Designing a minibinder against a Phycicoccus head-to-tail stopper

The target is a head-to-tail stopper protein from Phycicoccus, or possibly one domain of it. The site combines its N-terminal helical segment, which offers a largely nonpolar surface, with neighboring strands and loops that carry several acidic side chains. The binder is a helical miniprotein of 90 residues. All structures and binding effects described here are computed, and none has been measured.

Target sequence: MIGEAIAAALPLMREQAASLRTDTCTIERQSSKWDAENRKTAAVWTPIHTDVPCHVEDSPGTSRSLATDERVTPGTPLVAVDWTFTDIQPDDRVTVPGHDPMWVTSAAHDDATHPVETLIQCRRTR

Starting binder sequence: MSKKKKSEEDEEKRKEVRELMEEGMEALIKAAKEDKRKNPDISTEDIIEDVKKFIKKQFRVLSYIIDDEEFHQELMDKEYAKLRSELNNA

Here is the predicted structure of the unmutated complex.
């Protein structure tokens, strides 16, 4: 089967990517909660992942165009995390110390068959 | 002063990229040769296309170290030539 032996290189590629994750992030999801005191629905942000090792690019550079398929939008924030994070959804909030808050536009594996990372495309507006 | 220090850091970063790419390429070439050995009817071009996808992902990750498109393109072209040479000799 094509690519089975090539997949044997995948652990090394994943290890290299992990070694370059020098930031950490918290990923939160919004829900609604009734606020009886003010008689209104209030937004509540609940962490779904905390202290996640990540790589953050606030303005992805031109080198990414050489390696990028159509799933990465140049010039917008990118947060890369381990490939095992598969439950990140649009409109989740991503918080990284030293960076402005970001909101998820999309999150997907960098490859459908042999993922190395989960790539979180973000925006700076809610 | 800061410009000189940053230039020296960039050279160390390029060295790191070369070392990591060479390590990754050794693994990919070994894997590609195993694929060809186990499935001799597989087209060499098909194997090359699969490995190219991995090389591109490797360069995306290595760009975390230094964002230098000209350097990465030069290194990528070198690695593609190496892959083709290794498979033609296998």
């Amino acid at each position: 089967m094509i690519g089975e032996a090539i997949a044997a290189a995948l652990p090394l590629m994943r290890e290299q990517a992990a070694s370059l994750r020098t930031d950490t992030c918290t990923i939160e999801r919004q829900s609604s909660k009734w606020d009886a005191e003010n008689r209104k629905t209030a937004a509540v942000w609940t962490p779904i992942h905390t202290d996640v090792p990540c790589h953050v690019e606030d303005s992805p550079g031109t080198s990414r165009s050489l390696a990028t398929d159509e799933r990465v939008t140049p010039g917008t924030p990118l947060v890369a995390v381990d490939w095992t994070f598969t439950d990140i959804q649009p409109d989740d909030r991503v918080t990284v110390p030293g960076h402005d808050p970001m909101w998820v536009t999309s999150a997907a594996h960098d490859d459908a068959t042999h993922p190395v990372e989960t790539l979180i495309q973000c925006r700076r507006t809610r | 002063m800061s410009k000189k220090k940053k230039s020296e850091e960039d050279e160390e970063k390029r060295k790191e990229v070369r070392e990591l790419m060479e390590e990754g390429m050794e693994a990919l070439i070994k894997a590609a040769k195993e694929d060809k050995r186990k499935n001799p009817d597989i087209s060499t071009e098909d194997i090359i296309e699969d490995v190219k996808k991995f090389i591109k992902k490797q360069f995306r990750v290595l760009s975390y170290i230094i964002d230098d498109e000209e350097f990465h393109q030069e290194l990528m072209d070198k690695e593609y030539a190496k892959l083709r040479s290794e498979l033609n000799n296998a």

Binder helices 1 and 2 make most of the starting contacts, with a few more from the following loop and helix 3. Mutations always refer to the binder. Each variant is built from and compared with the parent, meaning the best design so far.

The first variant is F54H/Y64T, both in helix 2. Phe54 packs against target Ile6, Met13 and His114, while Tyr64 lies against target Leu20 and His55 and hydrogen bonds to Glu117. The predicted effect is negative. His54 no longer reaches Met13, and Thr64 touches His55 and Glu57 but loses Leu20 and Glu117. Smaller side chains probably cover these patches less well, though either mutation could be responsible.

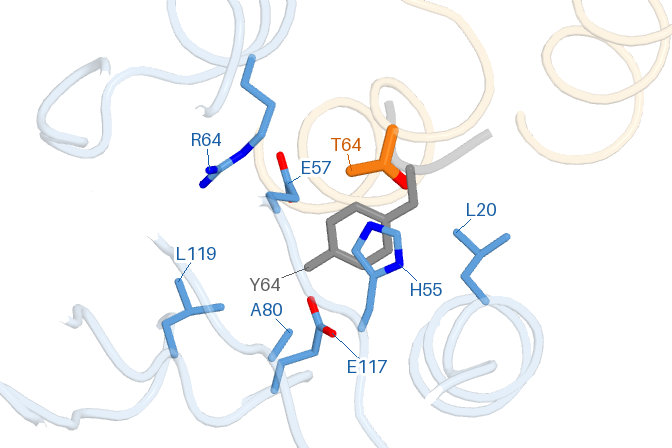
Y64T near target Leu20, His55 and Glu117, with the old side chain in gray, the new one in orange and target residues in blue. Only one of the repeated predictions is pictured each time, with dashes for its possible hydrogen bonds; the discussion ignores those that don't recur across predictions.

D35K/Y64S pairs another replacement of Tyr64 with a charge reversal at Asp35, which rests on target Ala5 from helix 1. This variant is predicted to bind far worse. Lys35 hydrogen bonds to the backbone of target Met1, but Ser64 only grazes its surroundings, and binder Arg60 loses target Leu119. Serine seems too short to stand in for the ring and its hydroxyl.

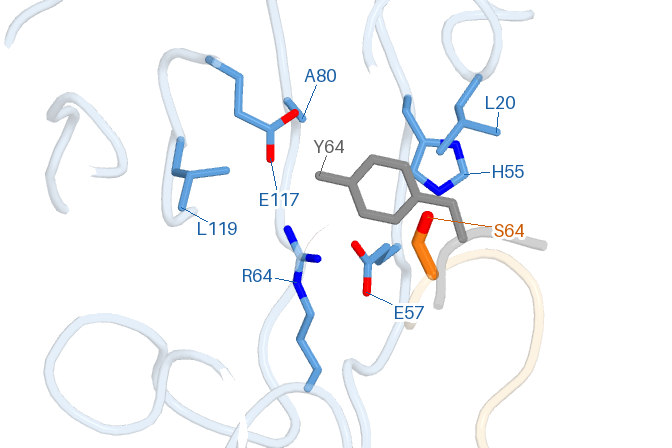
Y64S beside target Leu20, His55, Glu57 and Glu117.

L20F/Y64L changes Tyr64 along with binder Leu20, which packs on target Gln16 and hydrogen bonds to it through the backbone. By the score, the result is far inferior. The model cannot place the binder with confidence, so no contacts are available to explain the loss.

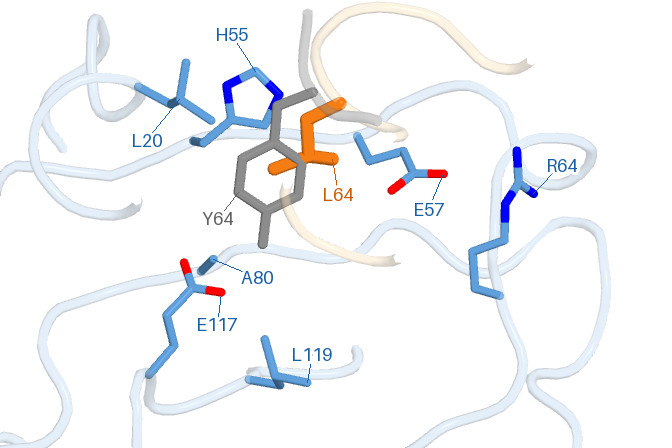
Y64L with target Leu20, His55 and Glu117.

In L28D/S63Y, the replaced residues are Leu28, which sits on target Ala9, and binder Ser63, which only brushes target Glu57, Ser63 and Arg64. The variant is predicted to bind worse. Neither new side chain holds a contact, and binder Leu20 and Glu23 lose theirs with target Gln16 and Leu12. A carboxylate facing a nonpolar surface may loosen helix 1.

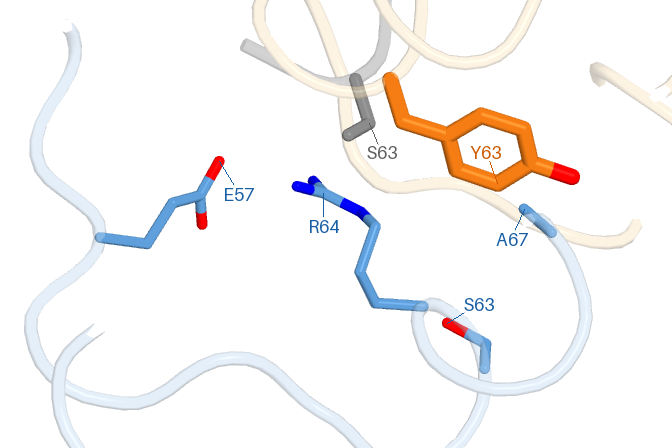
S63Y near target Glu57, Ser63, Arg64 and Ala67.

L20W/D67Q enlarges the residue beside target Gln16 and replaces loop residue Asp67, which packs on target Gly61 and hydrogen bonds to target Ser63. The predicted effect is strongly negative. Trp20 keeps Gln16 and also reaches target Leu20, whereas Gln67 finds no lasting partner. The lost loop hydrogen bonds are a plausible cause, but the bulk of tryptophan may also matter.

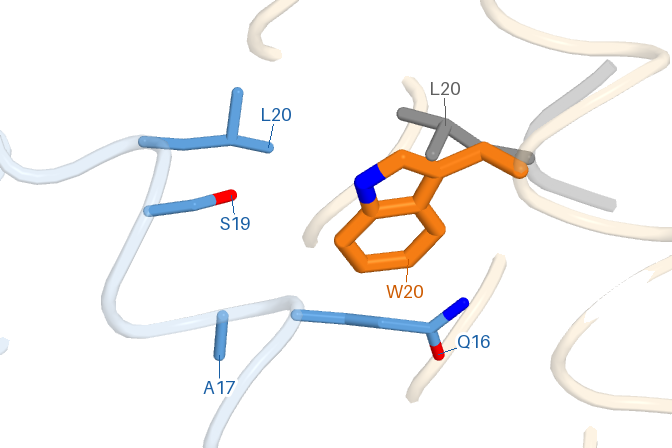
L20W alongside target Gln16, Ala17, Ser19 and Leu20.

Q58L/D68Q replaces Gln58, which packs on target Met13 and hydrogen bonds to Gln16, and Asp68, whose backbone bonds to target Ser63. Predicted binding is much worse. Leu58 scarcely meets Gln16, Gln68 has no stable contact, and binder Leu20 stops packing on Gln16. Leucine cannot offer a side-chain hydrogen bond, which may account for part of the drop.

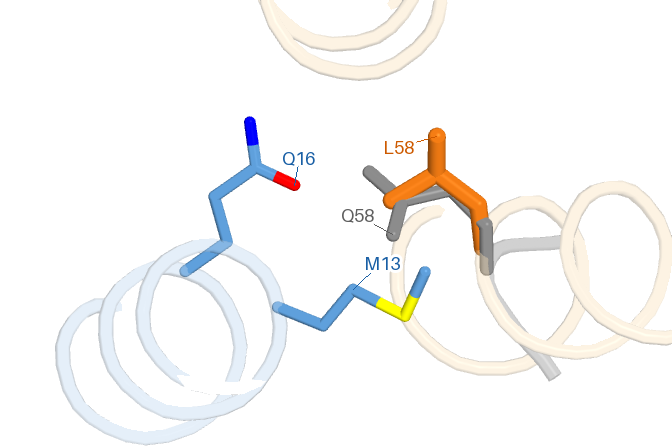
Q58L next to target Met13 and Gln16.

L20F/D35Y puts aromatic rings on helix 1, at the residues touching target Gln16 and Ala5. It scores far below the parent. Phe20 adds target Leu20 and Tyr35 packs on target Met1 and Ile2, but the binder shifts position. Binder Gln58 loses its hydrogen bond to Gln16, and Arg60 its salt bridge to target Asp110. The rings appear to gain local contact at the expense of the fit of helix 2.

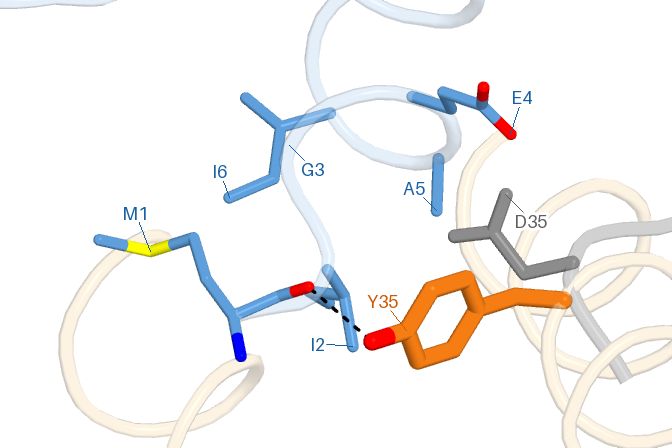
D35Y at the target's N-terminus, Met1 through Ile6.

S63P/Y64P replaces the lightly engaged binder Ser63 and its neighbor Tyr64, the partner of target Leu20, His55 and Glu117. The predicted effect is strongly negative, and no reliable binding arrangement emerges. Proline lacks a backbone amide hydrogen, so consecutive prolines probably disrupt helix 2 as well as removing the ring.

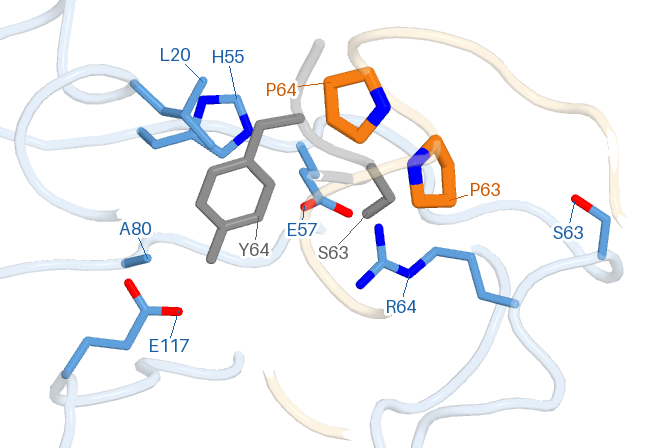
S63P/Y64P with target Leu20, His55, Glu57, Ser63 and Glu117.

G24A/K53R alters Gly24, which is only just in reach of target Leu12 and Gln16, and Lys53, which has no regular partner. This variant is predicted to bind better and becomes the parent. Arg53 forms a salt bridge with target Asp111. Ala24 remains barely in contact, but binder Ala27, Leu28 and Glu34 gain packing on target Ala9, Ile6 and Ala5, respectively, while Asp67 loses a hydrogen bond. Alanine may steady helix 1 and arginine may suit the acidic loop, but their contributions cannot be separated.

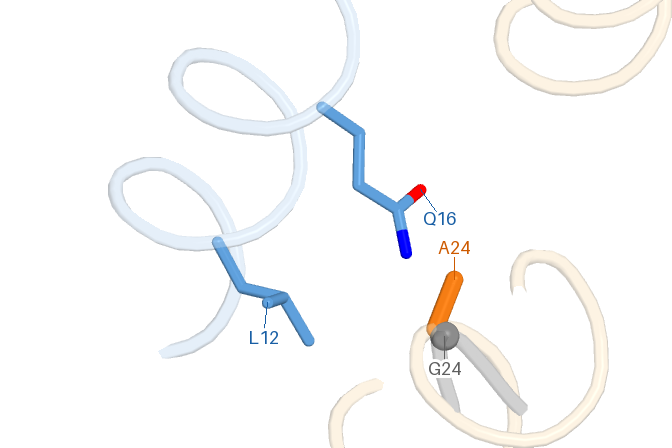
G24A facing target Leu12 and Gln16.

On this parent, A27L/F54L changes Ala27, over target Ala9, and Phe54, against target Ile6, Met13 and His114. The score is essentially unchanged, so the parent stays. Leu27 extends to Leu12, Leu54 gives up Met13, and binder Lys57 loses its salt bridge to target Asp111. Gains and losses may cancel.

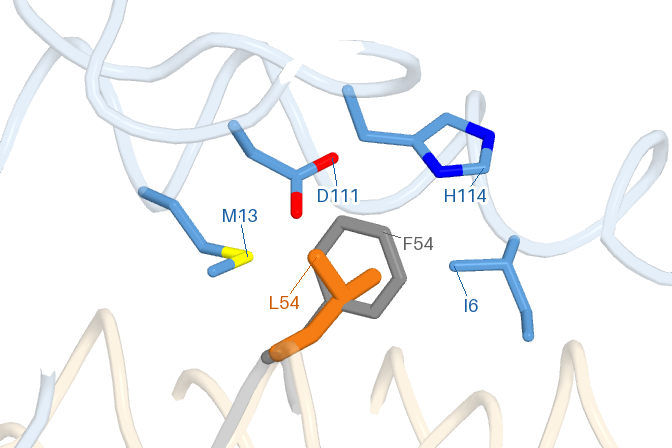
F54L among target Ile6, Met13, Asp111 and His114.

D35M/Y64L replaces Asp35, which in this parent hydrogen bonds to the backbone of target Gly3 and Ala5, and Tyr64, still bonded to target Glu117. The variant is far inferior by the score. Met35 packs on Ile2 and Ala5, and Leu64 retains target Leu20 and His55, but neither keeps the hydrogen bonds. Binder Arg60 also loses Glu117 and Leu119. Nonpolar packing alone is apparently insufficient at one or both positions.

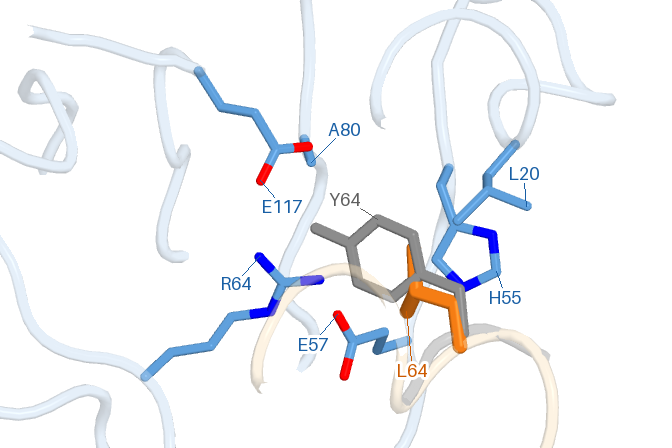
Y64L amid target Leu20, His55, Glu57, Arg64 and Glu117.

R60G/Y64K again replaces Tyr64, together with Arg60, which forms salt bridges to target Asp110 and Glu117 and packs on Leu119. It is predicted to bind worse. Gly60 makes only a backbone hydrogen bond to target Arg64. Lys64 pairs with Glu117 but lies near target Arg21 and Arg64, so repulsion may add to the cost of losing the arginine.

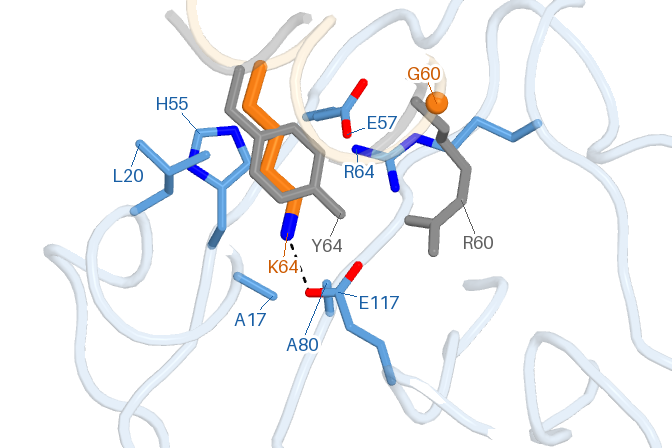
R60G/Y64K with target Leu20, His55, Arg64 and Glu117.

L28I/E69K changes Leu28, on target Ile6 and Ala9, and Glu69 in helix 3, which touches target Arg64. The predicted effect is neutral. Ile28 keeps the same partners and Lys69 has none, suggesting that position 69 contributes little. Binder Arg53 loses its salt bridge, perhaps offset by new packing of Lys57 on target Met13 and His114.

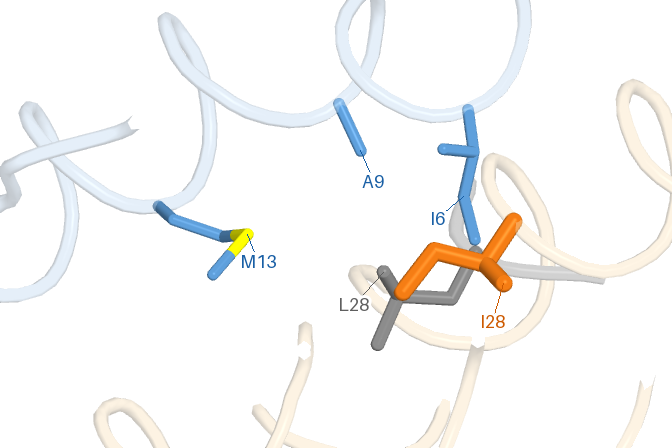
L28I against target Ile6, Ala9 and Met13.

F54L/K57T changes Phe54, on target Ile6, Met13 and His114, along with Lys57. The lysine packs on target Asp110, Asp111 and Val116, forms a salt bridge to Asp111 and bonds to the His114 backbone. The predicted effect is positive, and this variant becomes the parent. Leu54 keeps the ring's partners and adds Leu10, Thr57 touches only Val116, and binder Leu28 moves from Ile6 to Met13. Smaller residues may let the nonpolar surfaces fit more closely while Arg53 serves Asp111. F54L gave no gain alongside A27L, so its value may depend on its companion.

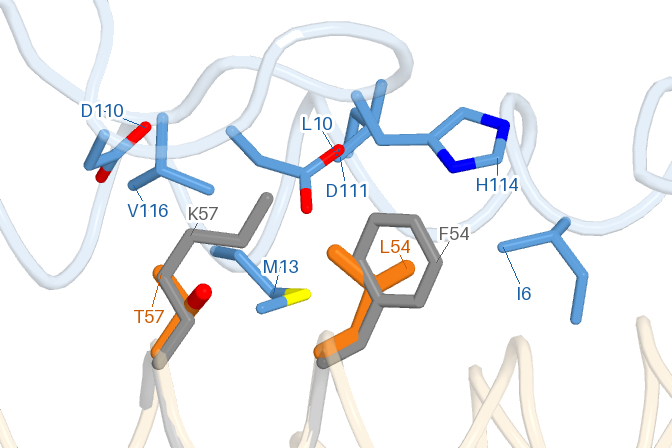
F54L/K57T with target Ile6, Leu10, Met13, His114 and Val116.

D50S/Q58W replaces Asp50, in faint contact with target Ile2 and Gly3, and Gln58, the partner of target Met13 and Gln16. The variant is inferior by the score. Ser50 packs on Ile2, and Trp58 keeps both partners, including a hydrogen bond to Gln16. However, binder Glu23, Ala27 and Leu28 lose contacts with the target helix, which suggests that the large ring displaces helix 1.

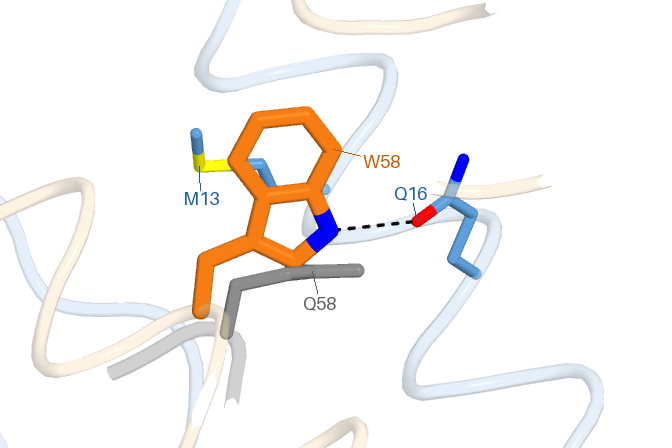
Q58W beside target Met13 and Gln16.

D35E/F59I lengthens the acid bonded to the backbone of target Gly3 and Ala5, and replaces Phe59, which makes no consistent contact. Predicted binding stays about the same. Glu35 preserves the hydrogen bonds and Ile59 reaches target Ala67, while binder Leu54 loses target Leu10. Either acid seems to suit the start of the target helix, where backbone amides are exposed.

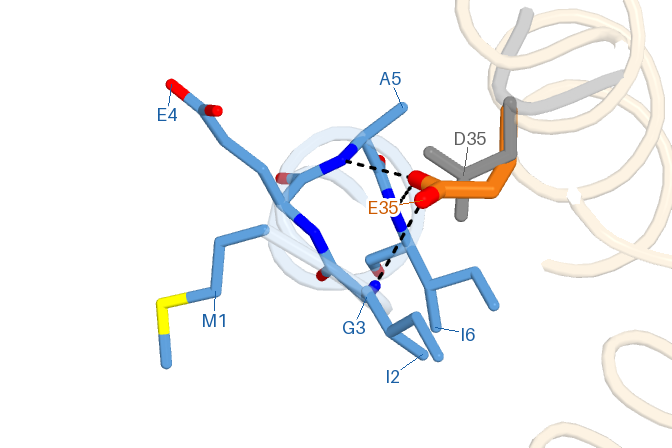
D35E near target Gly3, Glu4 and Ala5.

I47V/D50E involves Ile47, which has no stable target contact, and Asp50, at the fringe of target Ile2 and Gly3. The score hardly moves. Val47 also lacks a partner, and Glu50 bonds to the Gly3 backbone, a gain possibly balanced by binder Leu54 losing target Leu10 and Met13.

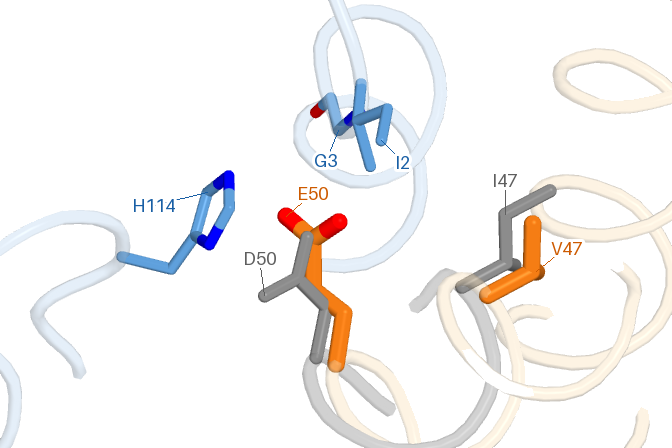
I47V/D50E with target Ile2, Gly3 and His114.

L20N/D35E changes binder Leu20, on target Gln16, and Asp35, on target Gly3 and Ala5. Its predicted binding matches the parent's closely. Asn20 adds a side-chain hydrogen bond to Gln16, and Glu35 keeps the backbone bonds while reaching Ile6. Position 20 apparently does not have to be nonpolar.

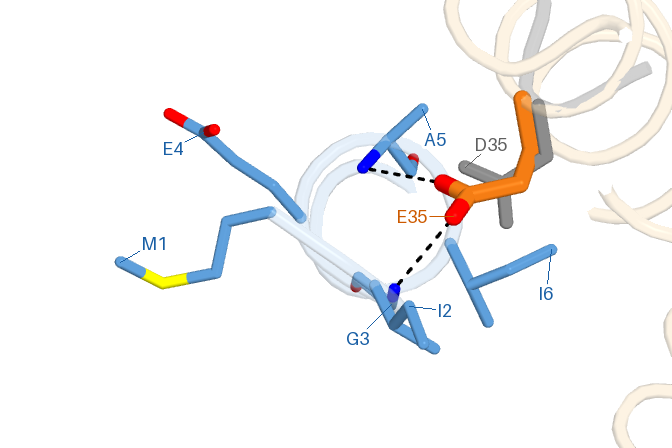
D35E alongside target Gly3, Ala5 and Ile6.

L20T/R60I replaces the same leucine beside target Gln16, plus Arg60, the partner of target Asp110, Glu117 and Leu119. The predicted effect is negative. Thr20 keeps the Gln16 contacts. Ile60 packs on Thr68 and Leu119 but cannot form salt bridges, and binder Leu54 loses target Leu10 and Met13. The missing charge is the likelier cause, consistent with the earlier R60G variant.

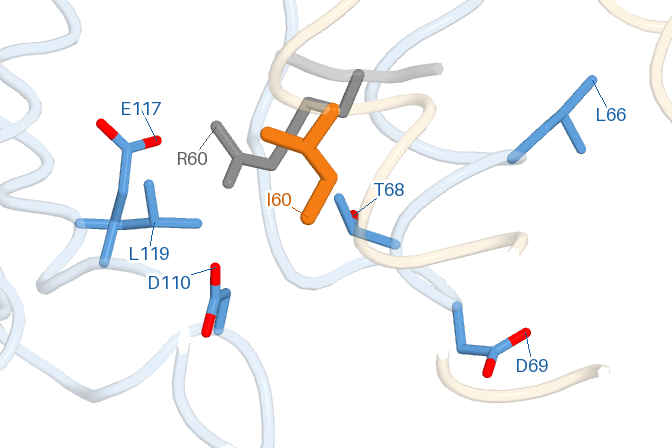
R60I near target Thr68, Asp110, Glu117 and Leu119.

The best design overall is G24A/K53R/F54L/K57T. It is predicted to bind far better than the starting design, with a confidently modelled interface.

Final binder sequence: MSKKKKSEEDEEKRKEVRELMEEAMEALIKAAKEDKRKNPDISTEDIIEDVKRLIKTQFRVLSYIIDDEEFHQELMDKEYAKLRSELNNA

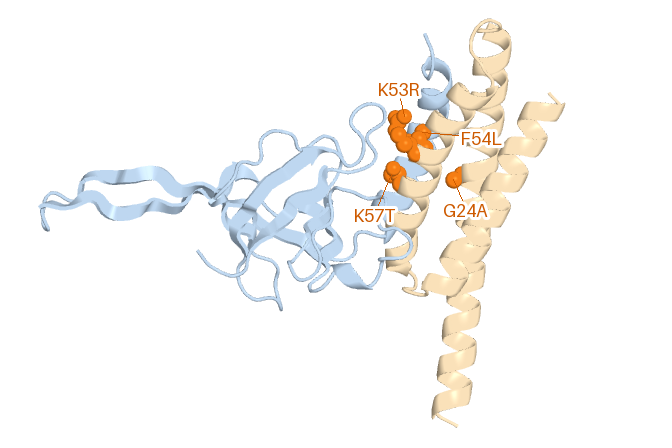
The final complex, with the target in pale blue, the binder in pale orange and side chains that differ from the start as orange spheres.

For this target, the predictions favor a compact nonpolar center bordered by specific polar contacts, although paired mutations leave each position's share uncertain. Aliphatic residues at binder positions 28 and 54 cover target Ile6, Ala9, Leu10 and Met13, and Leu54 does best alongside a small Thr57 on target Val116. Ala24 with Arg53 is preferred to the original glycine and lysine. Binder Arg53 and Arg60 meet the acidic patch of target Asp111, Asp110 and Glu117. Position 64 favors tyrosine, which combines packing on target Leu20 and His55 with a hydrogen bond to Glu117, and every variant replacing it scores lower. Position 58 favors glutamine opposite target Gln16, and position 35 suits aspartate or glutamate against the backbone of target Gly3 and Ala5.

The predictions argue against large aromatics at binder positions 20, 35 and 58, an acid at 28, an uncharged residue at 60 and prolines within helix 2. They also suggest leaving loop residues Asp67 and Asp68 in place. Added contacts alone are a poor guide here, since variants that gain them while disturbing the existing polar pairs or helix packing often score lower.